User: The target is an RNA-binding protein from Williamsoniiplasma.

Target sequence: MSITTNNLRKDLFSKTLIDRHDLIRIVKTKNNEILIDHQQNLSGRGAYIQKNKQAILSLKKTNGLSRSLKTKVDESIYNQLLELFNE

Starting antibody Fv, numbered sequentially along each chain: VH: QVQLVQSGAEVKKPGSSVKVSCKASGYTSKDNPISWVRQAPGQGLEYLGIIFTQLDLSNYNEKFKGRVTITADKSTSTAYMELSSLRSEDTAVYYCARIDFTSPDDDFALDVWGQGTMVTVSS VL: DVVMTQSPLSLPVTLGQPASISCRSSQSLLDTDGDLYLYWFQQRPGQSPRRLIYKGSNRDSGVPDRFSGSGSGTDFTLKISRVEAEDVGVYYCMQSIQDPVTFGQGTKLEIK

Here is the predicted structure of the unmutated complex.
Amino acid sequence: MSITTNNLRKDLFSKTLIDRHDLIRIVKTKNNEILIDHQQNLSGRGAYIQKNKQAILSLKKTNGLSRSLKTKVDESIYNQLLELFNE
Amino acid sequence: QVQLVQSGAEVKKPGSSVKVSCKASGYTSKDNPISWVRQAPGQGLEYLGIIFTQLDLSNYNEKFKGRVTITADKSTSTAYMELSSLRSEDTAVYYCARIDFTSPDDDFALDVWGQGTMVTVSS
Amino acid sequence: DVVMTQSPLSLPVTLGQPASISCRSSQSLLDTDGDLYLYWFQQRPGQSPRRLIYKGSNRDSGVPDRFSGSGSGTDFTLKISRVEAEDVGVYYCMQSIQDPVTFGQGTKLEIK
Repeated sequence: MSITTNNLRKDLFSKTLIDRHDLIRIVKTKNNEILIDHQQNLSGRGAYIQKNKQAILSLKKTNGLSRSLKTKVDESIYNQLLELFNE
Repeated sequence: QVQLVQSGAEVKKPGSSVKVSCKASGYTSKDNPISWVRQAPGQGLEYLGIIFTQLDLSNYNEKFKGRVTITADKSTSTAYMELSSLRSEDTAVYYCARIDFTSPDDDFALDVWGQGTMVTVSS
Repeated sequence: DVVMTQSPLSLPVTLGQPASISCRSSQSLLDTDGDLYLYWFQQRPGQSPRRLIYKGSNRDSGVPDRFSGSGSGTDFTLKISRVEAEDVGVYYCMQSIQDPVTFGQGTKLEIK
């Protein structure tokens, strides 16, 4: 499998480089909206996390999105992320 | 504060090989990818390739396929670029440069550069 | 490979006057993530390159605000609002959207 450099992103859980297609993107848009970017096509500052419920729970405990996106992040985004895993 | 410190200048004969080192220092995070770029005297910048130290995988510019090898030693935070079958046109300053993943931002390509290593290939 | 073409290659400028450097790519540098993977570097005489602008228009820390990047898709501009003596050097654009990374030819900025 060849590596495409521009597809690699830092996973907030493992702190390692992973192909973005194996990650969930959360974006802070230029309008300061915080959204789950399901298609990875929204302009803005992105944060990436692996598709893993334990990773999301860990991120929620530390509020890691707030640091990564350089903004206050409402608890509701973490709840939306957790909903992707049916609880 | 991150610094990339490269090994000293080298004078090589055609047909030989050179191995340049690049040591990251000044902070505790050591897993950033390292790229190599060269510049012949009076010329522009030319990309050689990159090592993803966390993945132990390298990706090369096809122009240098078969002649360039990029490796890393994670225990010393040092990357290496080896260029074989040297020719006079390989005379250049060789730079290492990194992508910073210690920032909360997700992509900072080539934000820190080493001081450069002059490699002179002459008979 | 993505070809990066700079214009002009030599740019003499009077101190205090604006300067503008153009960079054109052979394909769009806009990624599906909405970011432009276009970068500007400055290389002062005898020094290593220094990144000035990342992702099209973002200034690096410590870069004076007289430097600005703009552009879209395939056409990009680096502007210096008022050239100072310390700005002498060669300026390069670079793309990272596709392997291998490629640079423009460089624009040599000179006073006079």

Model: All structures and binding outcomes here are computed predictions, not measurements.

User: The first design changes H:isoleucine 50 to valine, H:phenylalanine 101 to threonine and L:isoleucine 97 to leucine. The isoleucines graze target Thr5 and Asn6, respectively; H:Phe101 rests against target Lys10 and Leu17, its backbone hydrogen-bonding to Lys10. What is the verdict: tighter, looser or the same?

Model: Looser, by prediction, so the starting antibody remains the template. No reliable pose emerges. Losing the aromatic ring may matter, but the changes cannot be separated.

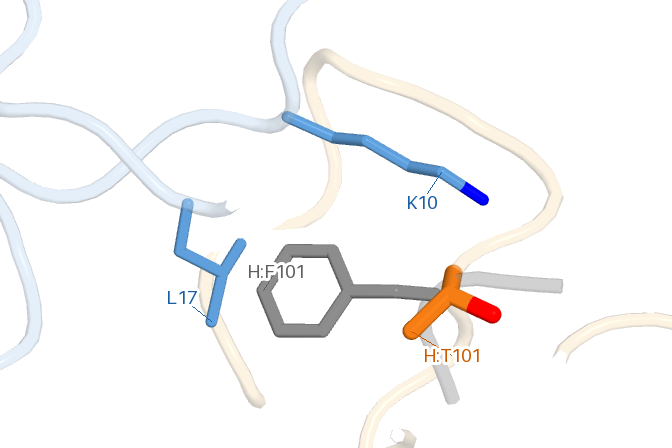
H:phenylalanine 101 to threonine near target Lys10 and Leu17, with the old side chain gray, the new orange and target residues blue. Dashes in these pictures mark polar contacts in a single prediction; the discussion ignores those that don't recur across predictions.

User: Does changing H:leucine 55 to isoleucine and L:aspartate 33 to glutamine compromise binding? H:Leu55 brushes target Ile3, Leu8 and Leu17; L:Asp33 forms salt bridges with target Arg9 and Arg20, and its backbone bonds to Arg25.

Model: Yes, predicted binding falls sharply. The geometry is uncertain, but neutral glutamine cannot form salt bridges, a plausible cost beside these arginines.

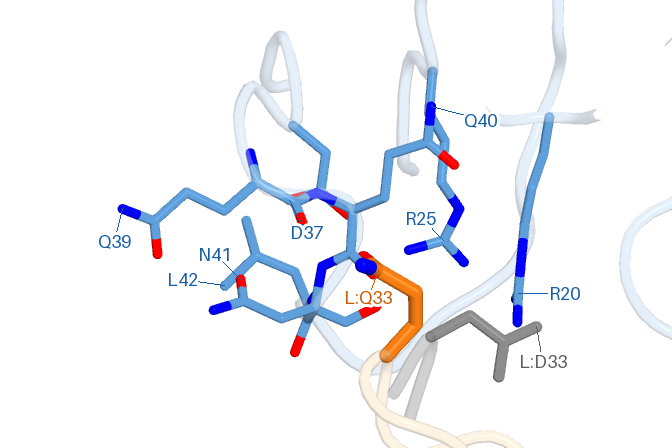
L:aspartate 33 to glutamine, overlaid on the template's pose near target Arg20 and Arg25.

User: If only H:phenylalanine 101, lying against target Lys10 and Leu17, changes to arginine, does binding suffer?

Model: Yes, it is expected to suffer. The model cannot place this design confidently. Arginine may be a poor substitute because it brings positive charge near Lys10 and offers Leu17 less hydrophobic surface.

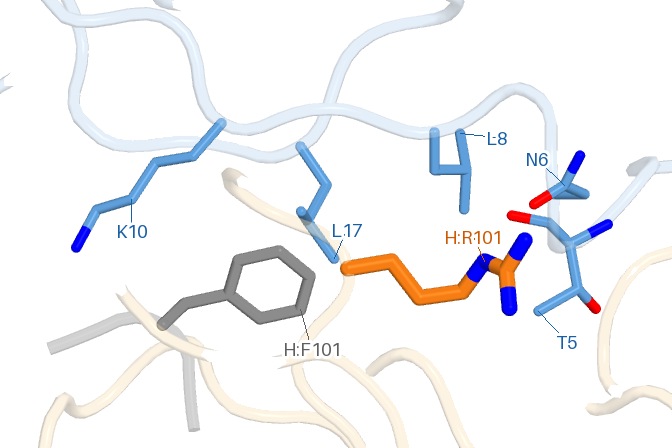
H:phenylalanine 101 to arginine, overlaid on the template's pose near target Lys10 and Leu17.

User: Give a verdict on H:aspartate 106 to proline with L:aspartate 99 to tyrosine. H:Asp106 just reaches target Arg9, while L:Asp99 hydrogen-bonds to the backbone and side chain of target Thr5.

Model: Much looser in the prediction, with no dependable structure. Bulky tyrosine probably cannot reproduce aspartate's bonds to Thr5, although proline could also distort its own loop.

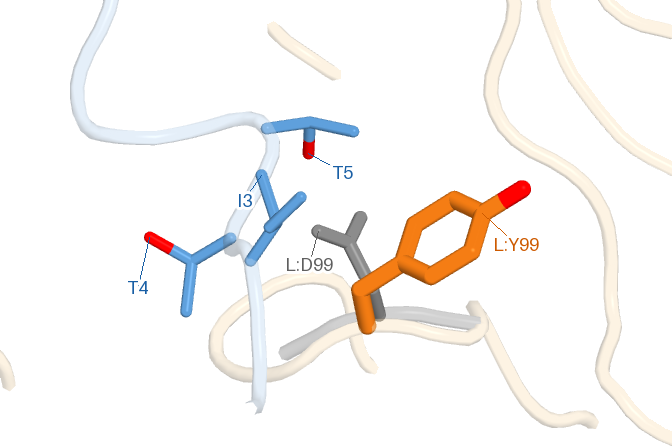
L:aspartate 99 to tyrosine beside target Ile3, Thr4 and Thr5.

User: Next come H:phenylalanine 52 to tryptophan, H:phenylalanine 101 to arginine and L:tyrosine 37 to aspartate. On the target, H:Phe52 covers Ile3, Thr5 and Leu8, H:Phe101 meets Lys10 and Leu17, and L:Tyr37 touches Asn6 and hydrogen-bonds to Arg9. Is binding compromised?

Model: Yes, severely, the model predicts, and the new contacts are unresolved. H:Arg101 is already unfavorable alone; what each other change adds is unclear.

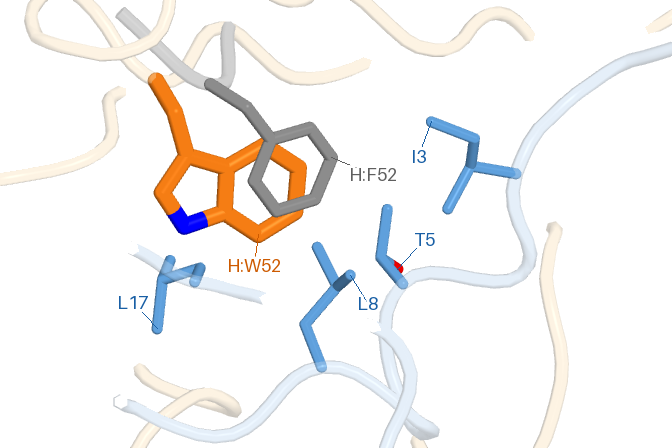
H:phenylalanine 52 to tryptophan among target Ile3, Thr5, Leu8 and Leu17.

User: Would binding suffer with H:glutamine 54 to arginine, H:proline 104 to aspartate and L:threonine 32 to isoleucine? On the target, H:Gln54 touches Thr16 and bonds to the Lys15 and Leu17 backbones, H:Pro104 contacts Arg45 and Lys70, and L:Thr32 skims Arg20 and Gln40 through Leu42.

Model: No, predicted binding actually improves, and this becomes the template. The pose shifts. L:Ile32 lies against target Arg25 and Asn41, with backbone hydrogen bonds to Arg25 and Gly44. H:Arg54 keeps the Thr16 and Leu17 contacts, while H:Asp104 has no steady partner. Isoleucine's added packing may help, though this design does not isolate it.

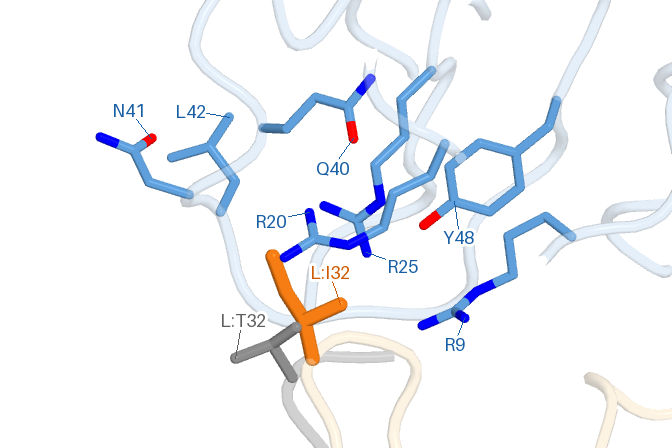
L:threonine 32 to isoleucine near target Arg25 and Asn41, with the old binder overlaid on the new pose.

User: What is the verdict on L:isoleucine 32 to serine, at that contact with target Arg25 and Asn41?

Model: Looser, as modelled, so isoleucine stays. The pose moves, and serine only grazes target Ser43, Gly44 and Arg45. Neighboring L:Asp33 loses its salt bridge to Arg25, suggesting that the larger hydrophobic side chain helps seat this loop.

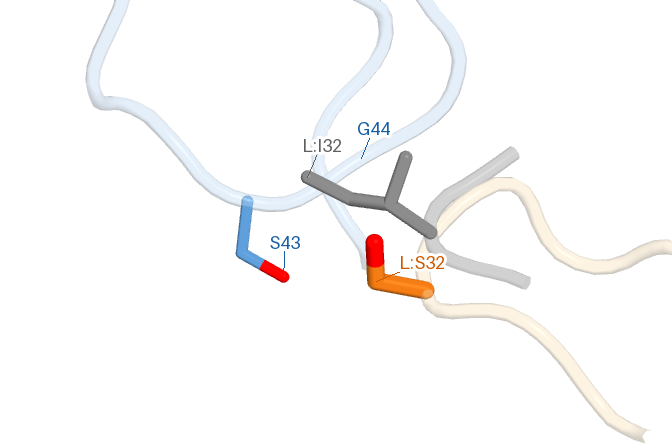
L:isoleucine 32 to serine near target Ser43 and Gly44, with the old binder overlaid on the new pose.

User: Does L:tyrosine 37 to arginine compromise binding? In the template, the tyrosine scarcely reaches target Arg9.

Model: No, it is a predicted improvement and is carried forward. L:Arg37 sits near the like-charged Arg9, which does not explain the gain. The cause may be indirect: the H:Phe101 and H:Ser103 backbones gain bonds to target Lys10, though H:Asp31 loses its contacts with target Leu17.

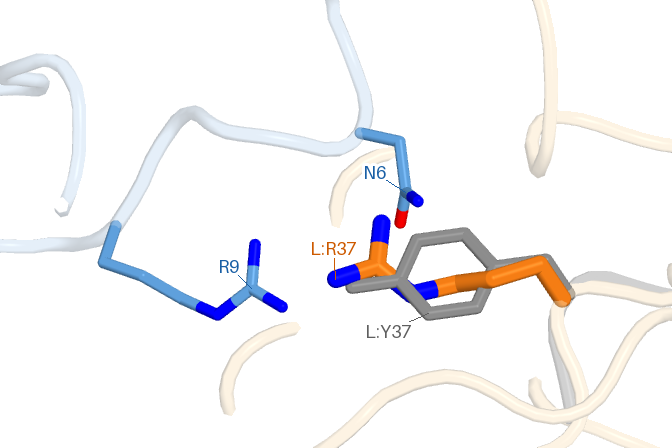
L:tyrosine 37 to arginine beside target Asn6 and Arg9.

User: If L:aspartate 33 changes to phenylalanine, does binding suffer? It now pairs with target Arg9 and Arg25 and hydrogen-bonds to Tyr48 and the Gly46 backbone.

Model: Yes, computed binding suffers greatly. In a shifted pose, the ring leans on target Arg20, Arg25 and Gln40. That packing apparently cannot replace the carboxylate's salt bridges and hydrogen bonds.

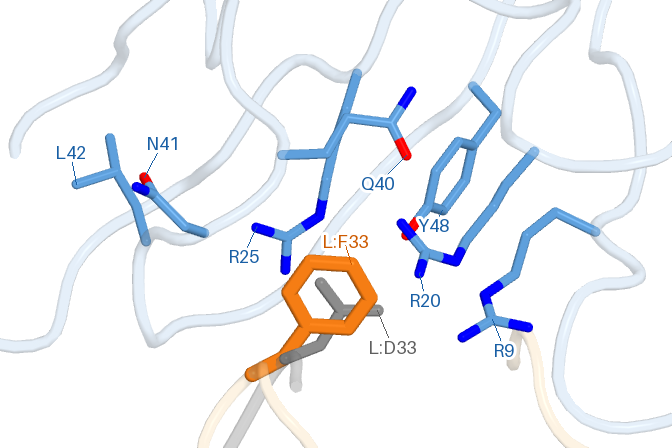
L:aspartate 33 to phenylalanine near target Arg20, Arg25 and Gln40, with the old binder overlaid on the new pose.

User: Tighter, looser or the same for H:phenylalanine 52 to leucine with H:leucine 57 to methionine? H:Phe52 contacts target Ile3 and Leu8; H:Leu57 contacts target Met1 and Ile3.

Model: Tighter, by prediction, and both join the template. Each keeps its partners, and H:Leu52 also reaches target Leu17. H:Asp31 regains Leu17, while the recent backbone bonds to target Lys10 disappear. Flexible nonpolar side chains may fit this hydrophobic patch better, but neither change can take sole credit.

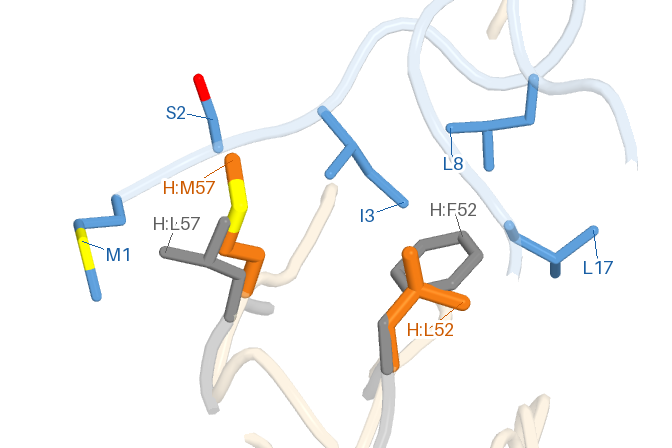
H:phenylalanine 52 to leucine and H:leucine 57 to methionine near target Met1, Ile3, Leu8 and Leu17.

User: H:Pro33 makes only faint contact with target Leu17. Does changing this proline to leucine compromise binding?

Model: No, modelled binding improves, making this the template. H:Leu33 nestles against target Leu8 and Leu17, probably filling space that proline leaves open. Elsewhere, H:Ile50 gains contact with target Ile3, and L:Arg37 hydrogen-bonds to target Asn6.

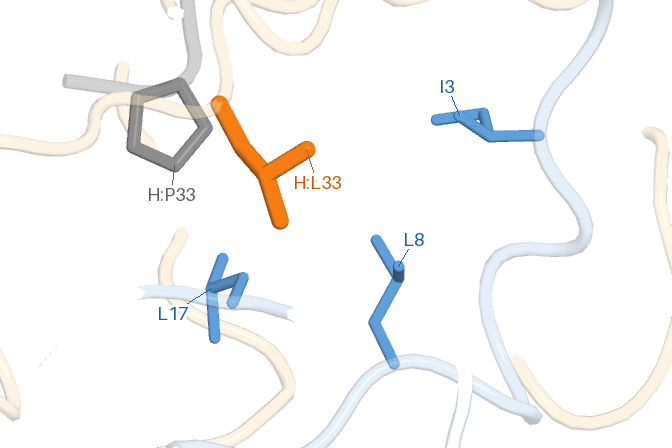
H:proline 33 to leucine beside target Ile3, Leu8 and Leu17.

User: Would binding suffer with H:phenylalanine 101 to threonine and L:isoleucine 32 to glutamate? H:Phe101 now touches target Thr5, and L:Ile32 lies along target Arg20, Arg25 and Gln40.

Model: Yes, the predicted loss is large. Yet L:Glu32 forms salt bridges with target Arg9 and Arg20, and the H:Thr101 backbone bonds to target Lys10. Lost hydrophobic bulk at either position may outweigh these polar gains.

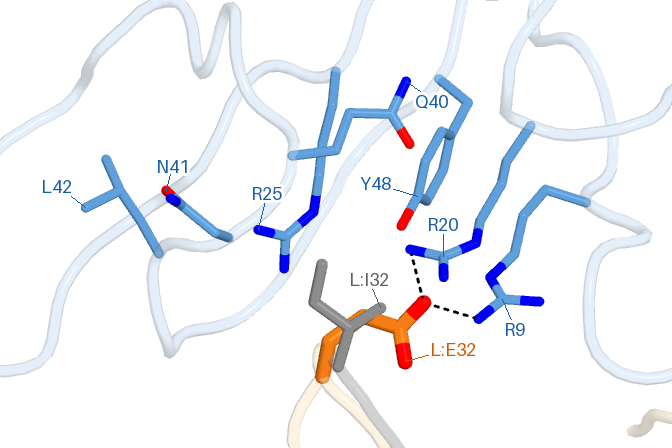
L:isoleucine 32 to glutamate among target Arg9, Arg20 and Arg25.

User: Give a verdict on H:methionine 57 to threonine. The methionine spans target Met1, Ser2 and Ile3.

Model: About the same, as computed, so the template stands. Threonine keeps only Met1, but H:Asn59 now presses against Ile3, perhaps compensating.

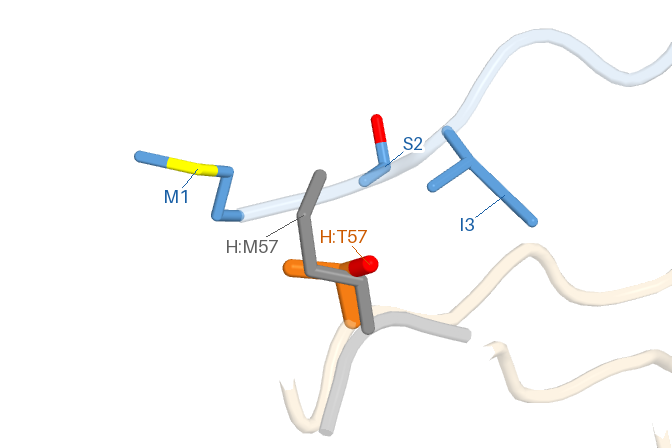
H:methionine 57 to threonine beside target Met1, Ser2 and Ile3.

User: Does returning H:arginine 54 to glutamine compromise binding? The arginine touches target Thr16 and bonds to the Leu17 backbone.

Model: No, it roughly matches the template in prediction, and arginine stays. Glutamine only brushes those residues, suggesting that arginine's contacts add little here.

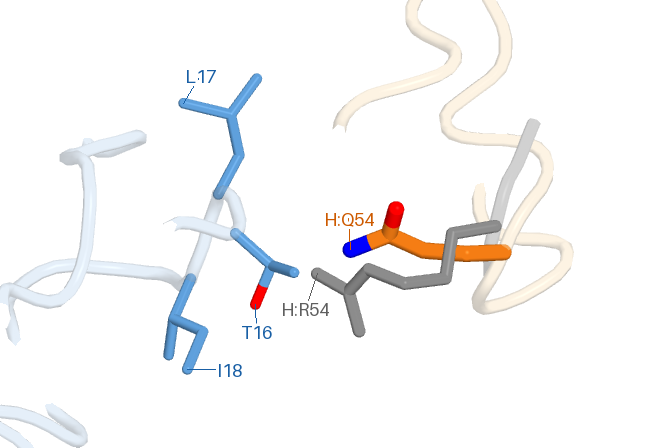
H:arginine 54 to glutamine beside target Thr16, Leu17 and Ile18.

User: If L:glycine 34, which grazes target Gly44, changes to glutamate, does binding suffer?

Model: No, it is expected to hold about steady, and glycine remains. Glutamate forms a salt bridge with target Lys30 and meets Ser43 and Gly44. The cost of shedding water from those charges may cancel the benefit.

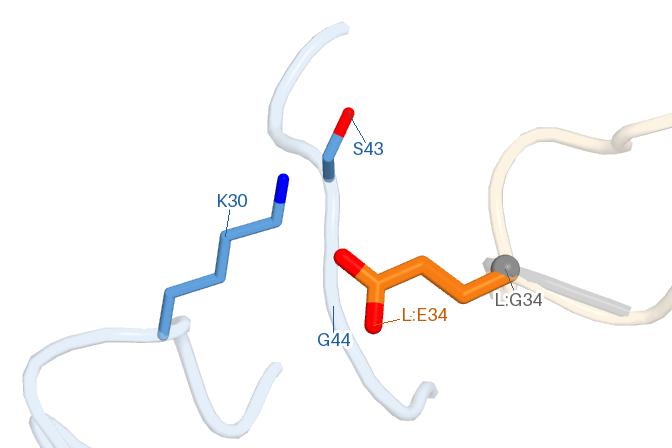
L:glycine 34 to glutamate near target Lys30, Ser43 and Gly44.

User: What is the verdict on H:leucine 33 to histidine, L:aspartate 33 to arginine and L:arginine 37 to lysine? On the target, H:Leu33 covers Leu8 and Leu17, L:Asp33 pairs with Arg9 and Arg25, and L:Arg37 bonds to Asn6.

Model: Far looser, the model predicts, without a trustworthy pose. Reversing the charge beside the target's arginines likely causes repulsion, and polar histidine may suit the leucines poorly, but their shares are unknown.

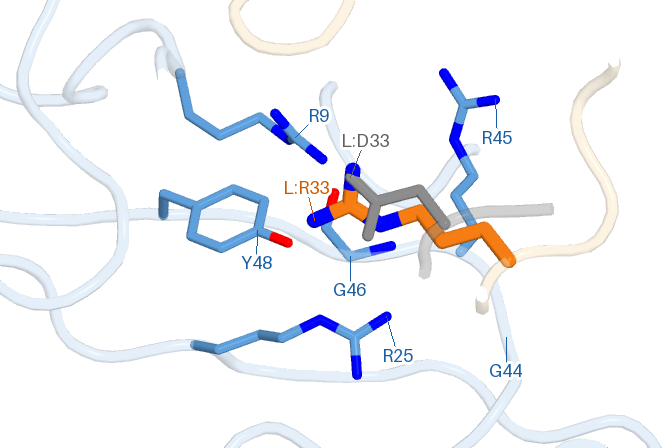
L:aspartate 33 to arginine, overlaid on the template's pose near target Arg9, Arg25 and Tyr48.

User: Do H:lysine 30 to asparagine and L:aspartate 33 to tyrosine compromise binding? H:Lys30 rests on target Thr16; L:Asp33 engages target Arg9, Arg25, Gly46 and Tyr48.

Model: Yes, predicted binding drops steeply. The binder repositions, with L:Tyr33 against target Arg20 and His21, and H:Asn30 contacting target Ser14 and Lys15. Losing the aspartate's network is again the likely cause, though it is not isolated here.

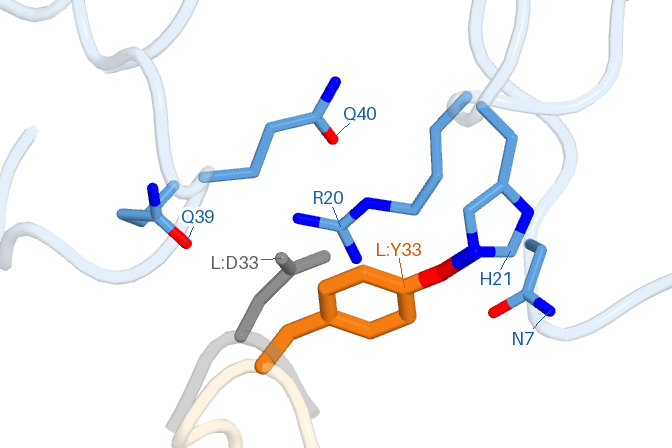
L:aspartate 33 to tyrosine near target Arg20 and His21, with the old binder overlaid on the new pose.

User: Would binding suffer with H:phenylalanine 108 to histidine and L:arginine 37 to threonine? H:Phe108 skims target Lys10; L:Arg37 bonds to target Asn6 and sits near Arg9.

Model: No, modelled binding holds roughly steady, leaving the template unchanged. H:His108 has no lasting contact and L:Thr37 hardly reaches Asn6, while H:Asp107 gains a salt bridge to Lys10. The earlier gain at L:37 may therefore owe more to removing tyrosine than to adding arginine.

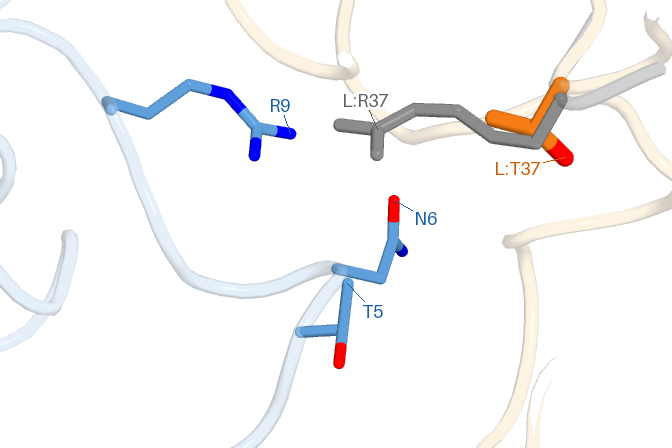
L:arginine 37 to threonine beside target Thr5, Asn6 and Arg9.

User: Which design is best overall, and what does this target want?

Model: The best carries H:Leu33, H:Leu52, H:Arg54, H:Met57, H:Asp104, L:Ile32 and L:Arg37. It is predicted to bind far better than the start, with a confidently modelled interface.

Its sequence: VH: QVQLVQSGAEVKKPGSSVKVSCKASGYTSKDNLISWVRQAPGQGLEYLGIILTRLDMSNYNEKFKGRVTITADKSTSTAYMELSSLRSEDTAVYYCARIDFTSDDDDFALDVWGQGTMVTVSS VL: DVVMTQSPLSLPVTLGQPASISCRSSQSLLDIDGDLRLYWFQQRPGQSPRRLIYKGSNRDSGVPDRFSGSGSGTDFTLKISRVEAEDVGVYYCMQSIQDPVTFGQGTKLEIK

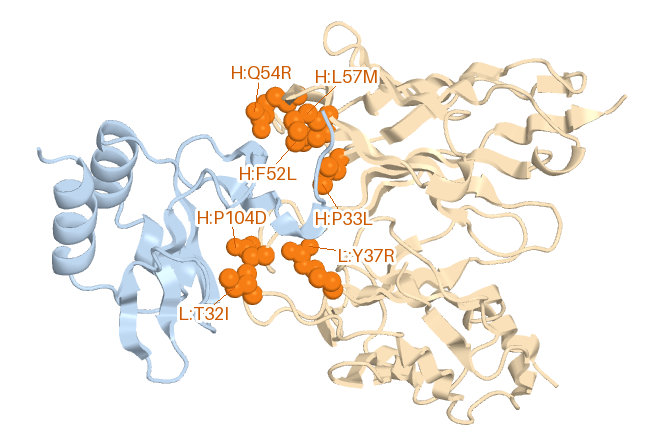
The whole final complex, with the target pale blue, the binder pale orange and side chains that differ from the start as orange spheres.

The predictions favor a small acidic side chain at L:33, where aspartate engages target Arg9, Arg25, Gly46 and Tyr48; every design replacing it fares far worse. Next door, they favor hydrophobic isoleucine at L:32. Over target Ile3, Leu8 and Leu17, they favor aliphatic packing, most clearly from H:Leu33 and probably from H:Leu52. They also support keeping aromatic H:Phe101 and, less certainly, the hydrogen-bonding L:Asp99, both against target Thr5. Positions H:54, H:57, L:34 and L:37 allow some variation.

The predictions argue against neutral or positive residues at L:33, serine at L:32, and polar or charged replacements at H:101. Extra salt bridges are no guarantee either: the designs with glutamate at L:32 or L:34 form them without any predicted gain.